# A minibinder interface on ribosomal protein bL21c

The target is bL21c, a protein of the large subunit of the plastid ribosome, from Ochrophyta. Its site spans several strands and nearby loops, where aromatic and aliphatic side chains lie among polar ones.

Target sequence: MDYAIIEASGRQYWIEPKNFININRIPIKTGSTLEIRRILFVKKEESIFIGQPYLNQFKIKATVGKHFLGPKLVVFKMKPKKKYKRKSGHRQQLSRLVINTIES

Starting 90-residue minibinder: GIEEKFEKIREYFKIENPTAEDAYEVIKLLLQIIREARARGISDEEIIREMQKLLAELKSNMDSYSPQQRRVVRAVEEVIEQMAAGKINQ

The predicted pose of the binder on its target:
């Protein structure tokens, strides 16, 4: 079972071919392909490869699947003299990346 | 030391919502254990036995782990297999 750990937007993701991850929104059209360059760890066939910190010999191809809003987050603001609880909705803008291949 | 790094690996499997960052830390800890053991003159066979004890402990609790934690158990096993094959130079 092939897999990798990548870095995107300061976060790390465990990825597998033909699966997806949801990352912070990127300004790339749905259906476009892209190459993930910040690869920290790869398991491919019977071998493992550990980056220091990145593995430049690998290419990970992904396709932008959709752009969407994540779950609503509730933010509370409280004033010391009054117990105001005001909901402030925030939804993170996300992009789905479908992982196509891990190539050497 | 080495035992402290083994304990940190065990603590990963107690995390309720582990991240990929936590998982990557486990892999780095295993490599640090290998480097430190070699620097101290501990044989590869001896440190492999200790890592295999850890692996057996993890597998005995497999049913209680999240899907991500189970993937990390597999990664631990794969690192041990590579070391036993003489393929860990980093």
């Amino acid at each position: 079972m092939d897999y990798a750990i990548i870095e995107a937007s300061g976060r790390q993701y465990w990825i597998e071919p033909k699966n997806f991850i949801n990352i912070n929104r990127i300004p790339i059209k749905t259906g476009s392909t892209l190459e993930i360059r910040r690869i920290l760890f790869v398991k491919k066939e019977e071998s493992i490869f550990i980056g220091q910190p990145y593995l430049n010999q690998f290419k990970i191809k992904a396709t932008v699947g959709k752009h969407f809003l994540g779950p609503k987050l509730v933010v509370f603001k409280m004033k010391p003299k009054k117990k105001y609880k005001r909901k402030s909705g925030h939804r993170q803008q996300l992009s789905r990346l479908v992982i196509n291949t891990i190539e050497s | 030391g080495i035992e402290e790094k083994f304990e940190k690996i065990r603590e990963y499997f107690k995390i309720e919502n582990p991240t990929a960052e936590d998982a990557y830390e486990v892999i780095k800890l295993l490599l640090q254990i290998i480097r430190e053991a070699r620097a101290r003159g501990i044989s590869d066979e001896e440190i492999i036995r200790e890592m295999q004890k850890l692996l057996a402990e993890l597998k005995s609790n497999m049913d209680s782990y999240s899907p991500q934690q189970r993937r990390v158990v597999r990664a631990v096993e794969e690192v041990i297999e590579q070391m036993a094959a003489g393929k860990i130079n980093q």

All structures here are computed models, and the binding outcomes are predictions drawn from them, not measurements. Each variant is built on the best design so far and compared with it, beginning with the starting design.

## Helices 2 and 4 against the target's strands

The first variant is I27T/Q82T. Binder Ile27, in helix 2, rests against target Phe41, while binder Gln82, in helix 4, touches target Ile48 and hydrogen-bonds to the backbone of target Glu46. The binder with both changes is predicted to underperform the starting design by a wide margin, and it cannot be placed reliably. Threonine may cost nonpolar contact at one position and reach at the other, but the effects cannot be separated.

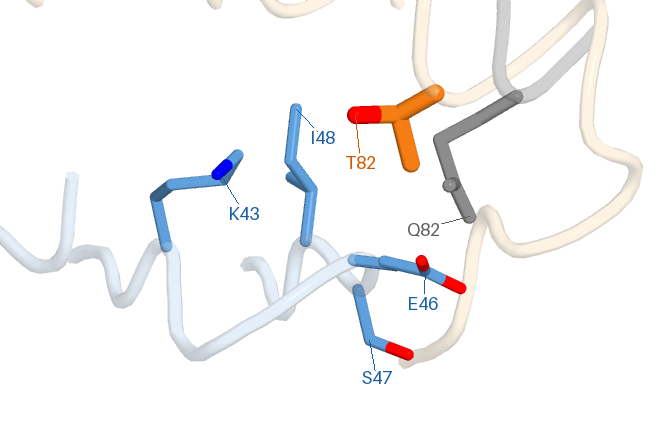
Q82T near target Lys43, Glu46, Ser47 and Ile48, with the old side chain gray, the new one orange and target residues blue. Dashes in these pictures mark polar contacts in a single prediction; the description keeps to bonds found in a majority of the models.

R71S changes a helix 4 arginine that lies against target Trp14 and forms a salt bridge with target Glu16. It seems to diminish predicted affinity. No dependable pose emerges, but serine is probably too short for either interaction.

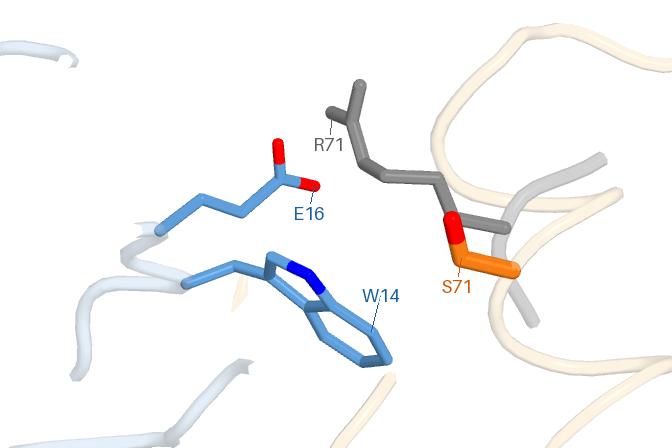
R71S beside target Trp14 and Glu16.

R71V offers target Trp14 and Glu16 a branched, nonpolar neighbor in place of the same arginine. Engineered into the starting design, the change loosens modeled binding. The pose is again uncertain, though hydrophobicity alone appears unable to replace arginine's long side chain.

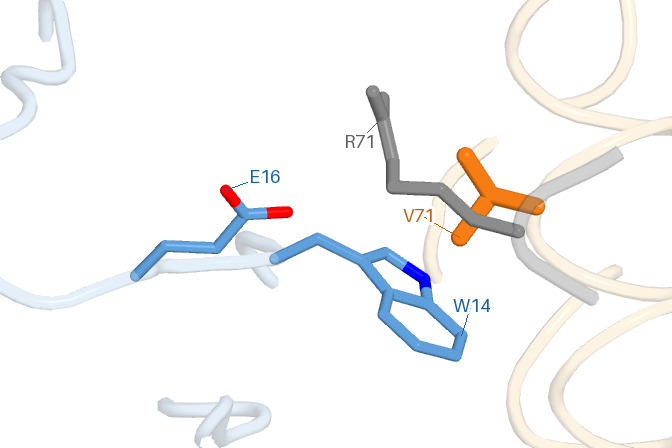
R71V beside target Trp14 and Glu16.

Y24F/E78V alters both helices. Binder Tyr24 touches target Ile5 and Leu40, while binder Glu78 hydrogen-bonds to target Tyr3 and lies against target Lys43 in a salt bridge. The complex is predicted to hold less tightly than the starting one. Its geometry is unresolved, and losing either the hydroxyl or the carboxylate could be responsible.

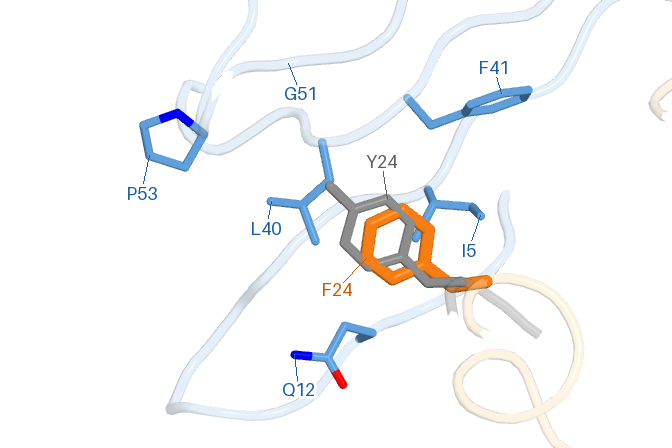
Y24F among target Ile5, Leu40, Phe41, Gly51 and Pro53.

## The face of helix 2

A20P replaces a binder alanine that sits against target Gln12 and Tyr13. This binder is expected to underperform the starting design. Its contacts are uncertain, but proline lacks an amide hydrogen and restricts the backbone, which may disturb a close fit.

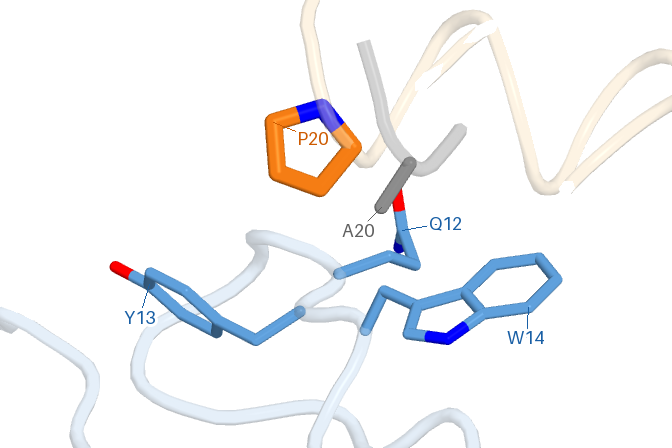
A20P next to target Gln12, Tyr13 and Trp14.

A23Y puts an aromatic ring where binder Ala23 meets target Trp14. The change seems to lower computed affinity. The model gives no trustworthy placement, and a plausible reading is that tyrosine overfills a space suited to a methyl group.

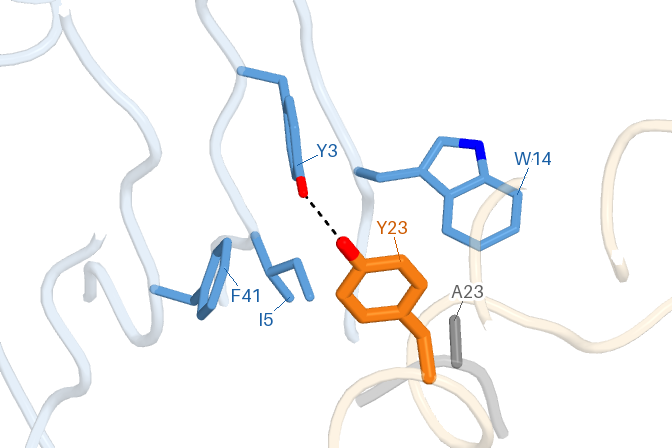
A23Y with target Tyr3, Ile5, Trp14 and Phe41.

A20K/I27W enlarges both the alanine facing target Gln12 and Tyr13 and the isoleucine facing target Phe41. Built into the starting design, the pair greatly loosens predicted binding. No clear pose results. Crowding is a reasonable guess, though neither change can be blamed individually.

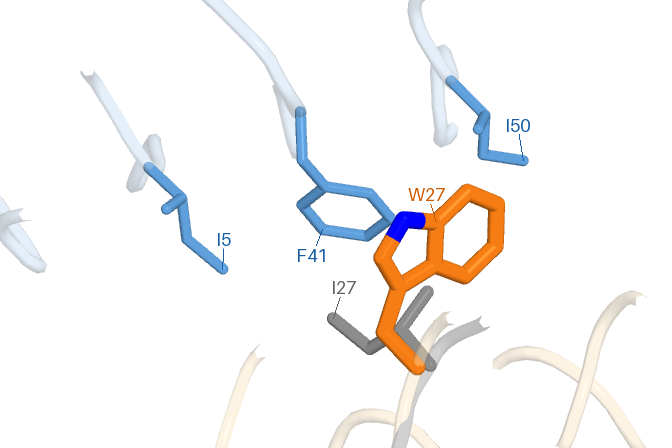
I27W laid onto the earlier design's pose, near target Ile5, Phe41 and Ile50.

Y24E swaps the binder ring that covers target Ile5 and Leu40 for an acid. The modeled complex binds far less tightly than the starting one. Although its arrangement is uncertain, the likely cost is lost ring contact together with a charge that is hard to bury against nonpolar residues. The starting design remains the best so far.

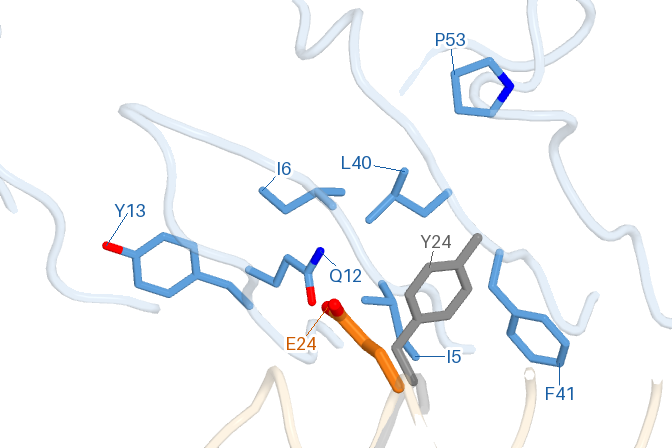
Y24E laid onto the earlier design's pose, among target Ile5, Gln12, Leu40 and Phe41.

## Polar contacts and the periphery

Q90I changes the binder's last residue, which lies in a loop and only grazes target Gln52. The binder with Q90I roughly matches the starting design in predicted binding and is not kept. Isoleucine brushes Gln52 just as lightly, probably too little for its chemistry to matter.

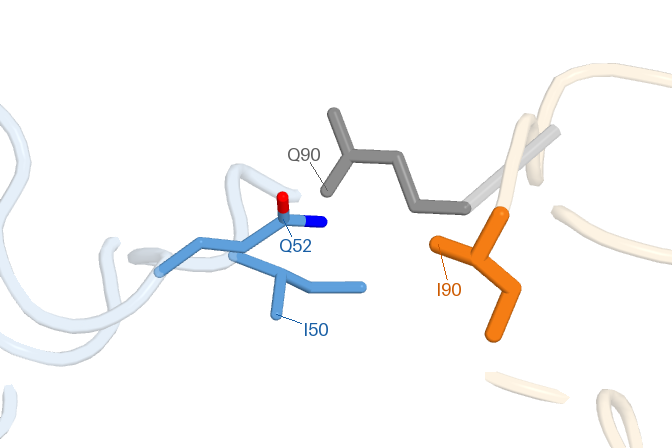
Q90I near target Ile50 and Gln52.

E21Q/E78H replaces two binder acids: Glu21 in helix 2, which touches target Gln12, and Glu78 in helix 4, the partner of target Tyr3 and Lys43. The pair seems to enhance predicted affinity greatly, and both changes are carried forward.

Binder Gln21 still touches Gln12. Binder His78 gives up the salt bridge but keeps the Lys43 contact and the hydrogen bond to Tyr3, and it now also leans against that tyrosine. Elsewhere, binder Arg71 loses its salt bridge to target Glu16. A closer fit to Tyr3 or a less negative binder surface may explain the gain, but neither change is tested alone.

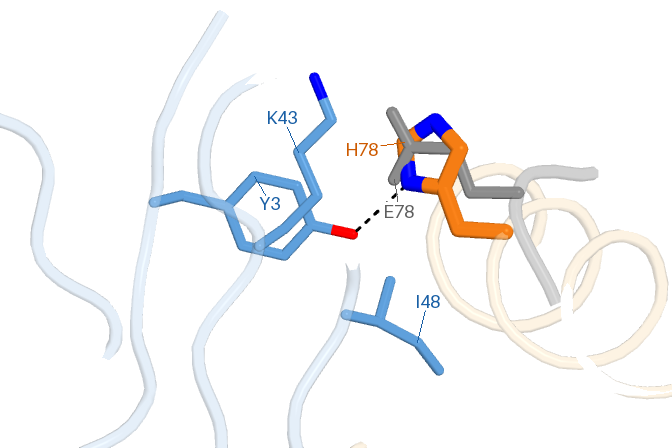
E78H with target Tyr3, Lys43 and Ile48.

F13L changes binder Phe13, in helix 1, which has no lasting contact with the target. Engineered into the best design so far, it tightens modeled binding and is kept. Leucine makes no steady contact either, so the interface does not explain the result. It may act through the way the binder's own helices fit together.

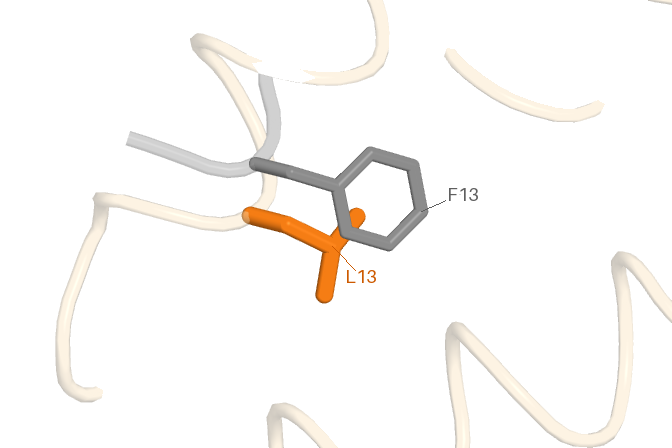
F13L in the binder, with no target residue close enough to be drawn.

Q21N shortens the binder amide that touches target Gln12. The complex is predicted to bind about as tightly as the best design so far, and Gln21 stays. Asparagine makes the same contact, suggesting that either length serves.

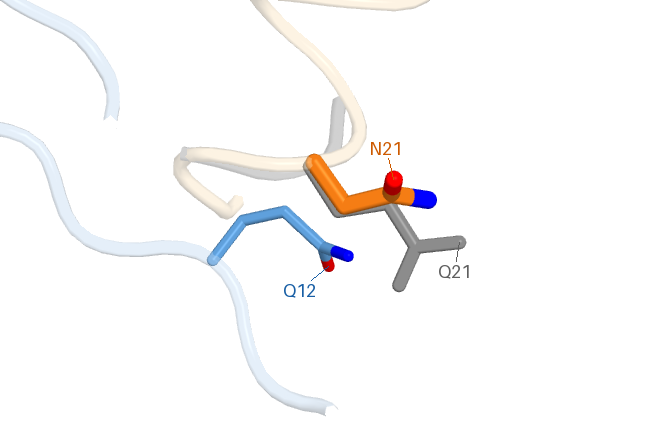
Q21N beside target Gln12.

## Around target Trp14 and Tyr3

R71G removes the side chain of binder Arg71, which now rests on target Trp14 without a salt bridge. This binder is predicted to fall far short of the best design so far. It has no reliable pose, but glycine presumably leaves Trp14 uncovered and may weaken helix 4. Together with the serine and valine results, this suggests a need for reach.

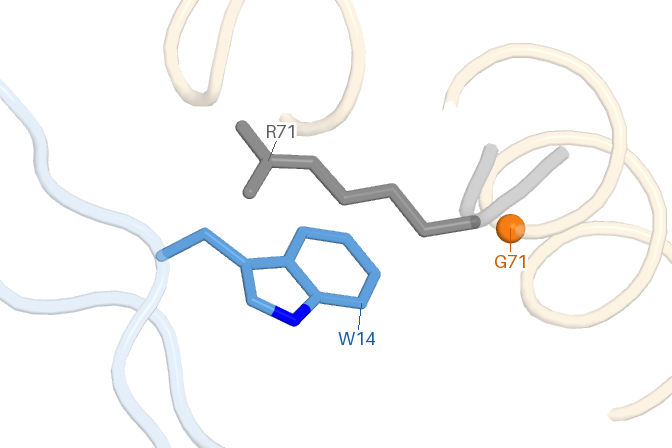
R71G beside target Trp14.

Y24V/H78Q replaces two binder rings: Tyr24, against target Ile5 and Leu40, and His78, against target Tyr3 and Lys43. The pair seems to diminish computed affinity sharply. Both new residues keep those partners, including the hydrogen bond to Tyr3, and binder Ile27 gains contact with target Ile50. The contacts therefore do not account for the loss, although one or both replacements may bury less surface.

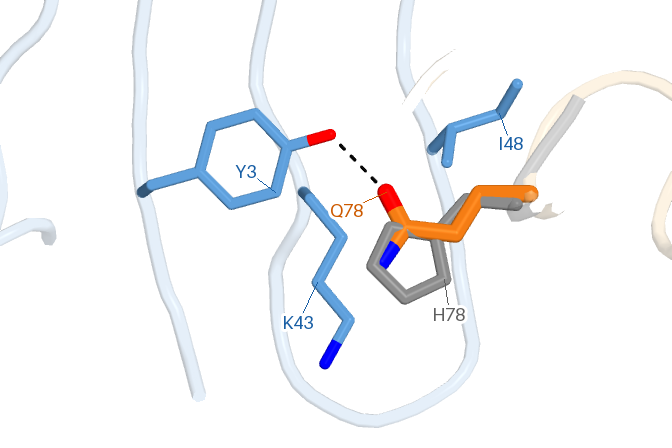
H78Q with target Tyr3, Lys43 and Ile48.

A20I adds bulk at binder Ala20, which by now touches target Gln12, Tyr13 and Trp14. Introduced into the best design so far, it severely loosens predicted binding. Isoleucine keeps those neighbors and binder Gln21 gains a hydrogen bond to Gln12, but binder Ala23 loses touch with Trp14. The larger side chain may prop helix 2 away from the target.

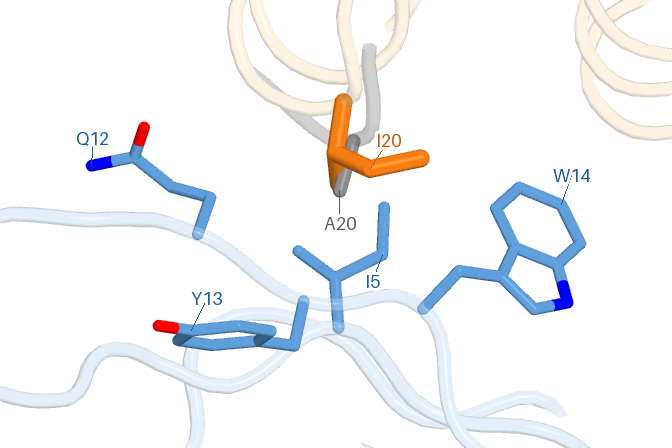
A20I among target Ile5, Gln12, Tyr13 and Trp14.

## From target Ile48 across to Trp14

Q82Y replaces binder Gln82, which hydrogen-bonds to the backbone of target Glu46 and now touches target Ser47 and Ile48. The modeled complex binds about as tightly as the best design so far, and the change is not kept.

Tyrosine retains the Ser47 and Ile48 contacts but not the hydrogen bond. New hydrogen bonds link binder Gln21 to target Gln12, and binder Tyr24 to the backbone of target Gly51 and Pro53. Meanwhile Tyr24 leaves target Ile5, and binder Val79 leaves Ile48. These gains and losses may cancel.

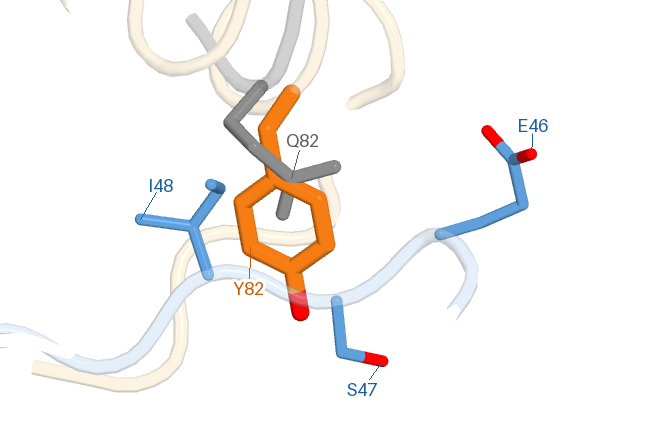
Q82Y along target Glu46, Ser47 and Ile48.

A75M lengthens a helix 4 alanine that only skims target Tyr3 and Trp14. The binder with A75M is expected to underperform the best design so far. Methionine reaches target Tyr3, Ile5, Trp14 and Phe41, and other contacts appear, such as binder His78 with target Ile48. However, binder Tyr24, Val79 and Gln82 part from target Ile5, Ile48 and Ser47, respectively. Filling this space apparently disturbs the surrounding fit.

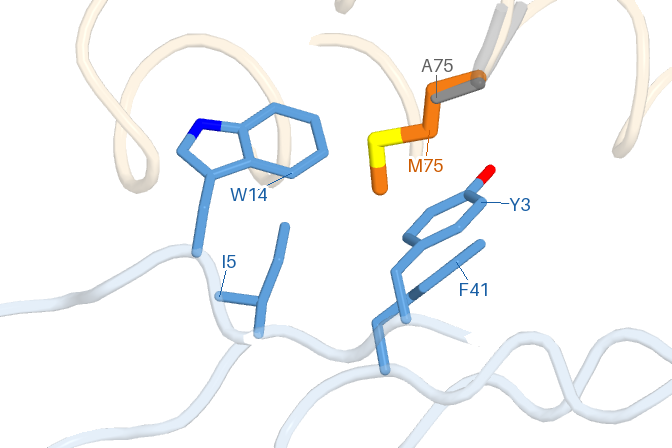
A75M among target Tyr3, Ile5, Trp14 and Phe41.

Q82N shortens the binder amide lying along target Glu46, Ser47 and Ile48. It seems to enhance predicted affinity and is carried forward. Asn82 keeps glutamine's interactions and adds a hydrogen bond to the Ile48 backbone, while binder Lys87 gains one to Ser47. The shorter amide probably lines up better with the target's backbone.

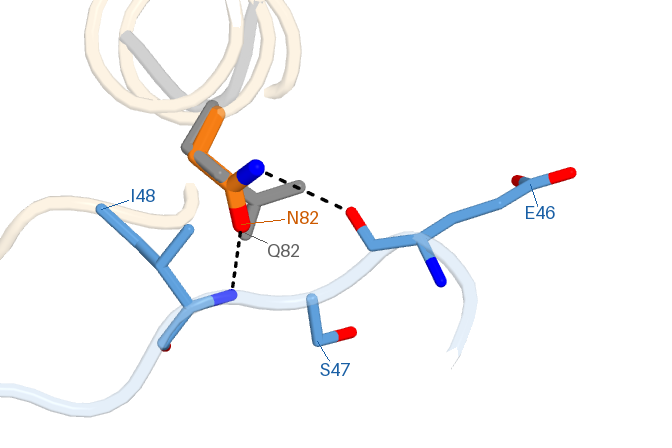
Q82N along target Glu46, Ser47 and Ile48.

A23R places a long, charged side chain where binder Ala23 meets target Trp14. Engineered into the best design so far, it greatly loosens modeled binding and is dropped. The binder cannot be positioned with confidence. As with tyrosine here, lack of room is a likely cause.

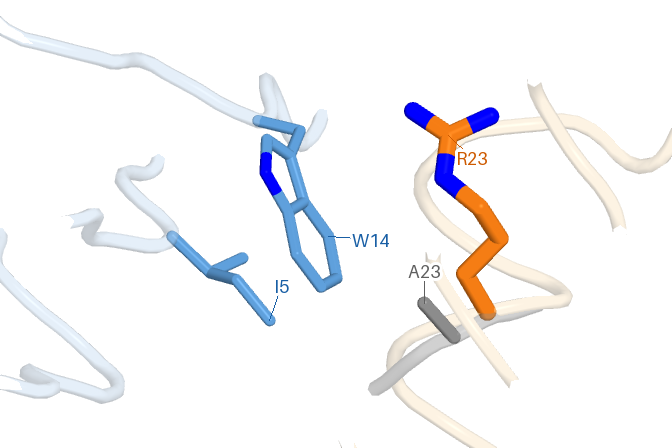
A23R near target Ile5 and Trp14.

## The whole interface

The best design overall carries F13L/E21Q/E78H/Q82N. It is predicted to bind far better than the starting design, with a confidently modeled interface.

Final sequence: GIEEKFEKIREYLKIENPTAQDAYEVIKLLLQIIREARARGISDEEIIREMQKLLAELKSNMDSYSPQQRRVVRAVEHVIENMAAGKINQ

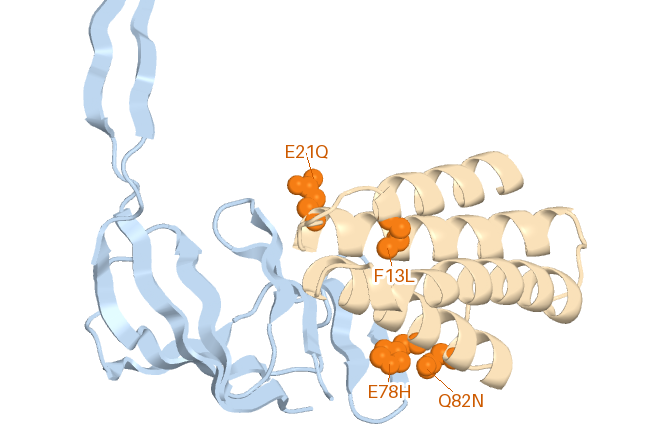
The final complex, with the target pale blue, the binder pale orange and the side chains that differ from the start as orange spheres.

## What this target wants from a binder

On binder helix 2, the predictions favor alanine at positions 20 and 23, close against target Trp14. They favor keeping Tyr24 over target Ile5 and Leu40, and Ile27 on target Phe41, although Ile27 is only ever changed alongside another residue. Binder Leu31, Val79 and Ile88 supply further nonpolar contact with target Ile50 or Ile48 and remain untested.

On helix 4, the favored residues are a long Arg71 across target Trp14, His78 against target Tyr3 and Lys43, and Asn82 bonded to the backbone of target Glu46 and Ile48. The case for His78 comes paired with a neutral amide at binder position 21. Away from the interface, binder position 13 does better with leucine than with phenylalanine.

The predictions argue against added bulk at binder positions 20, 23 and 75, proline at 20, an acid at 24 and short side chains at 71. They favor a close fit of both helices over extra contacts that displace existing ones.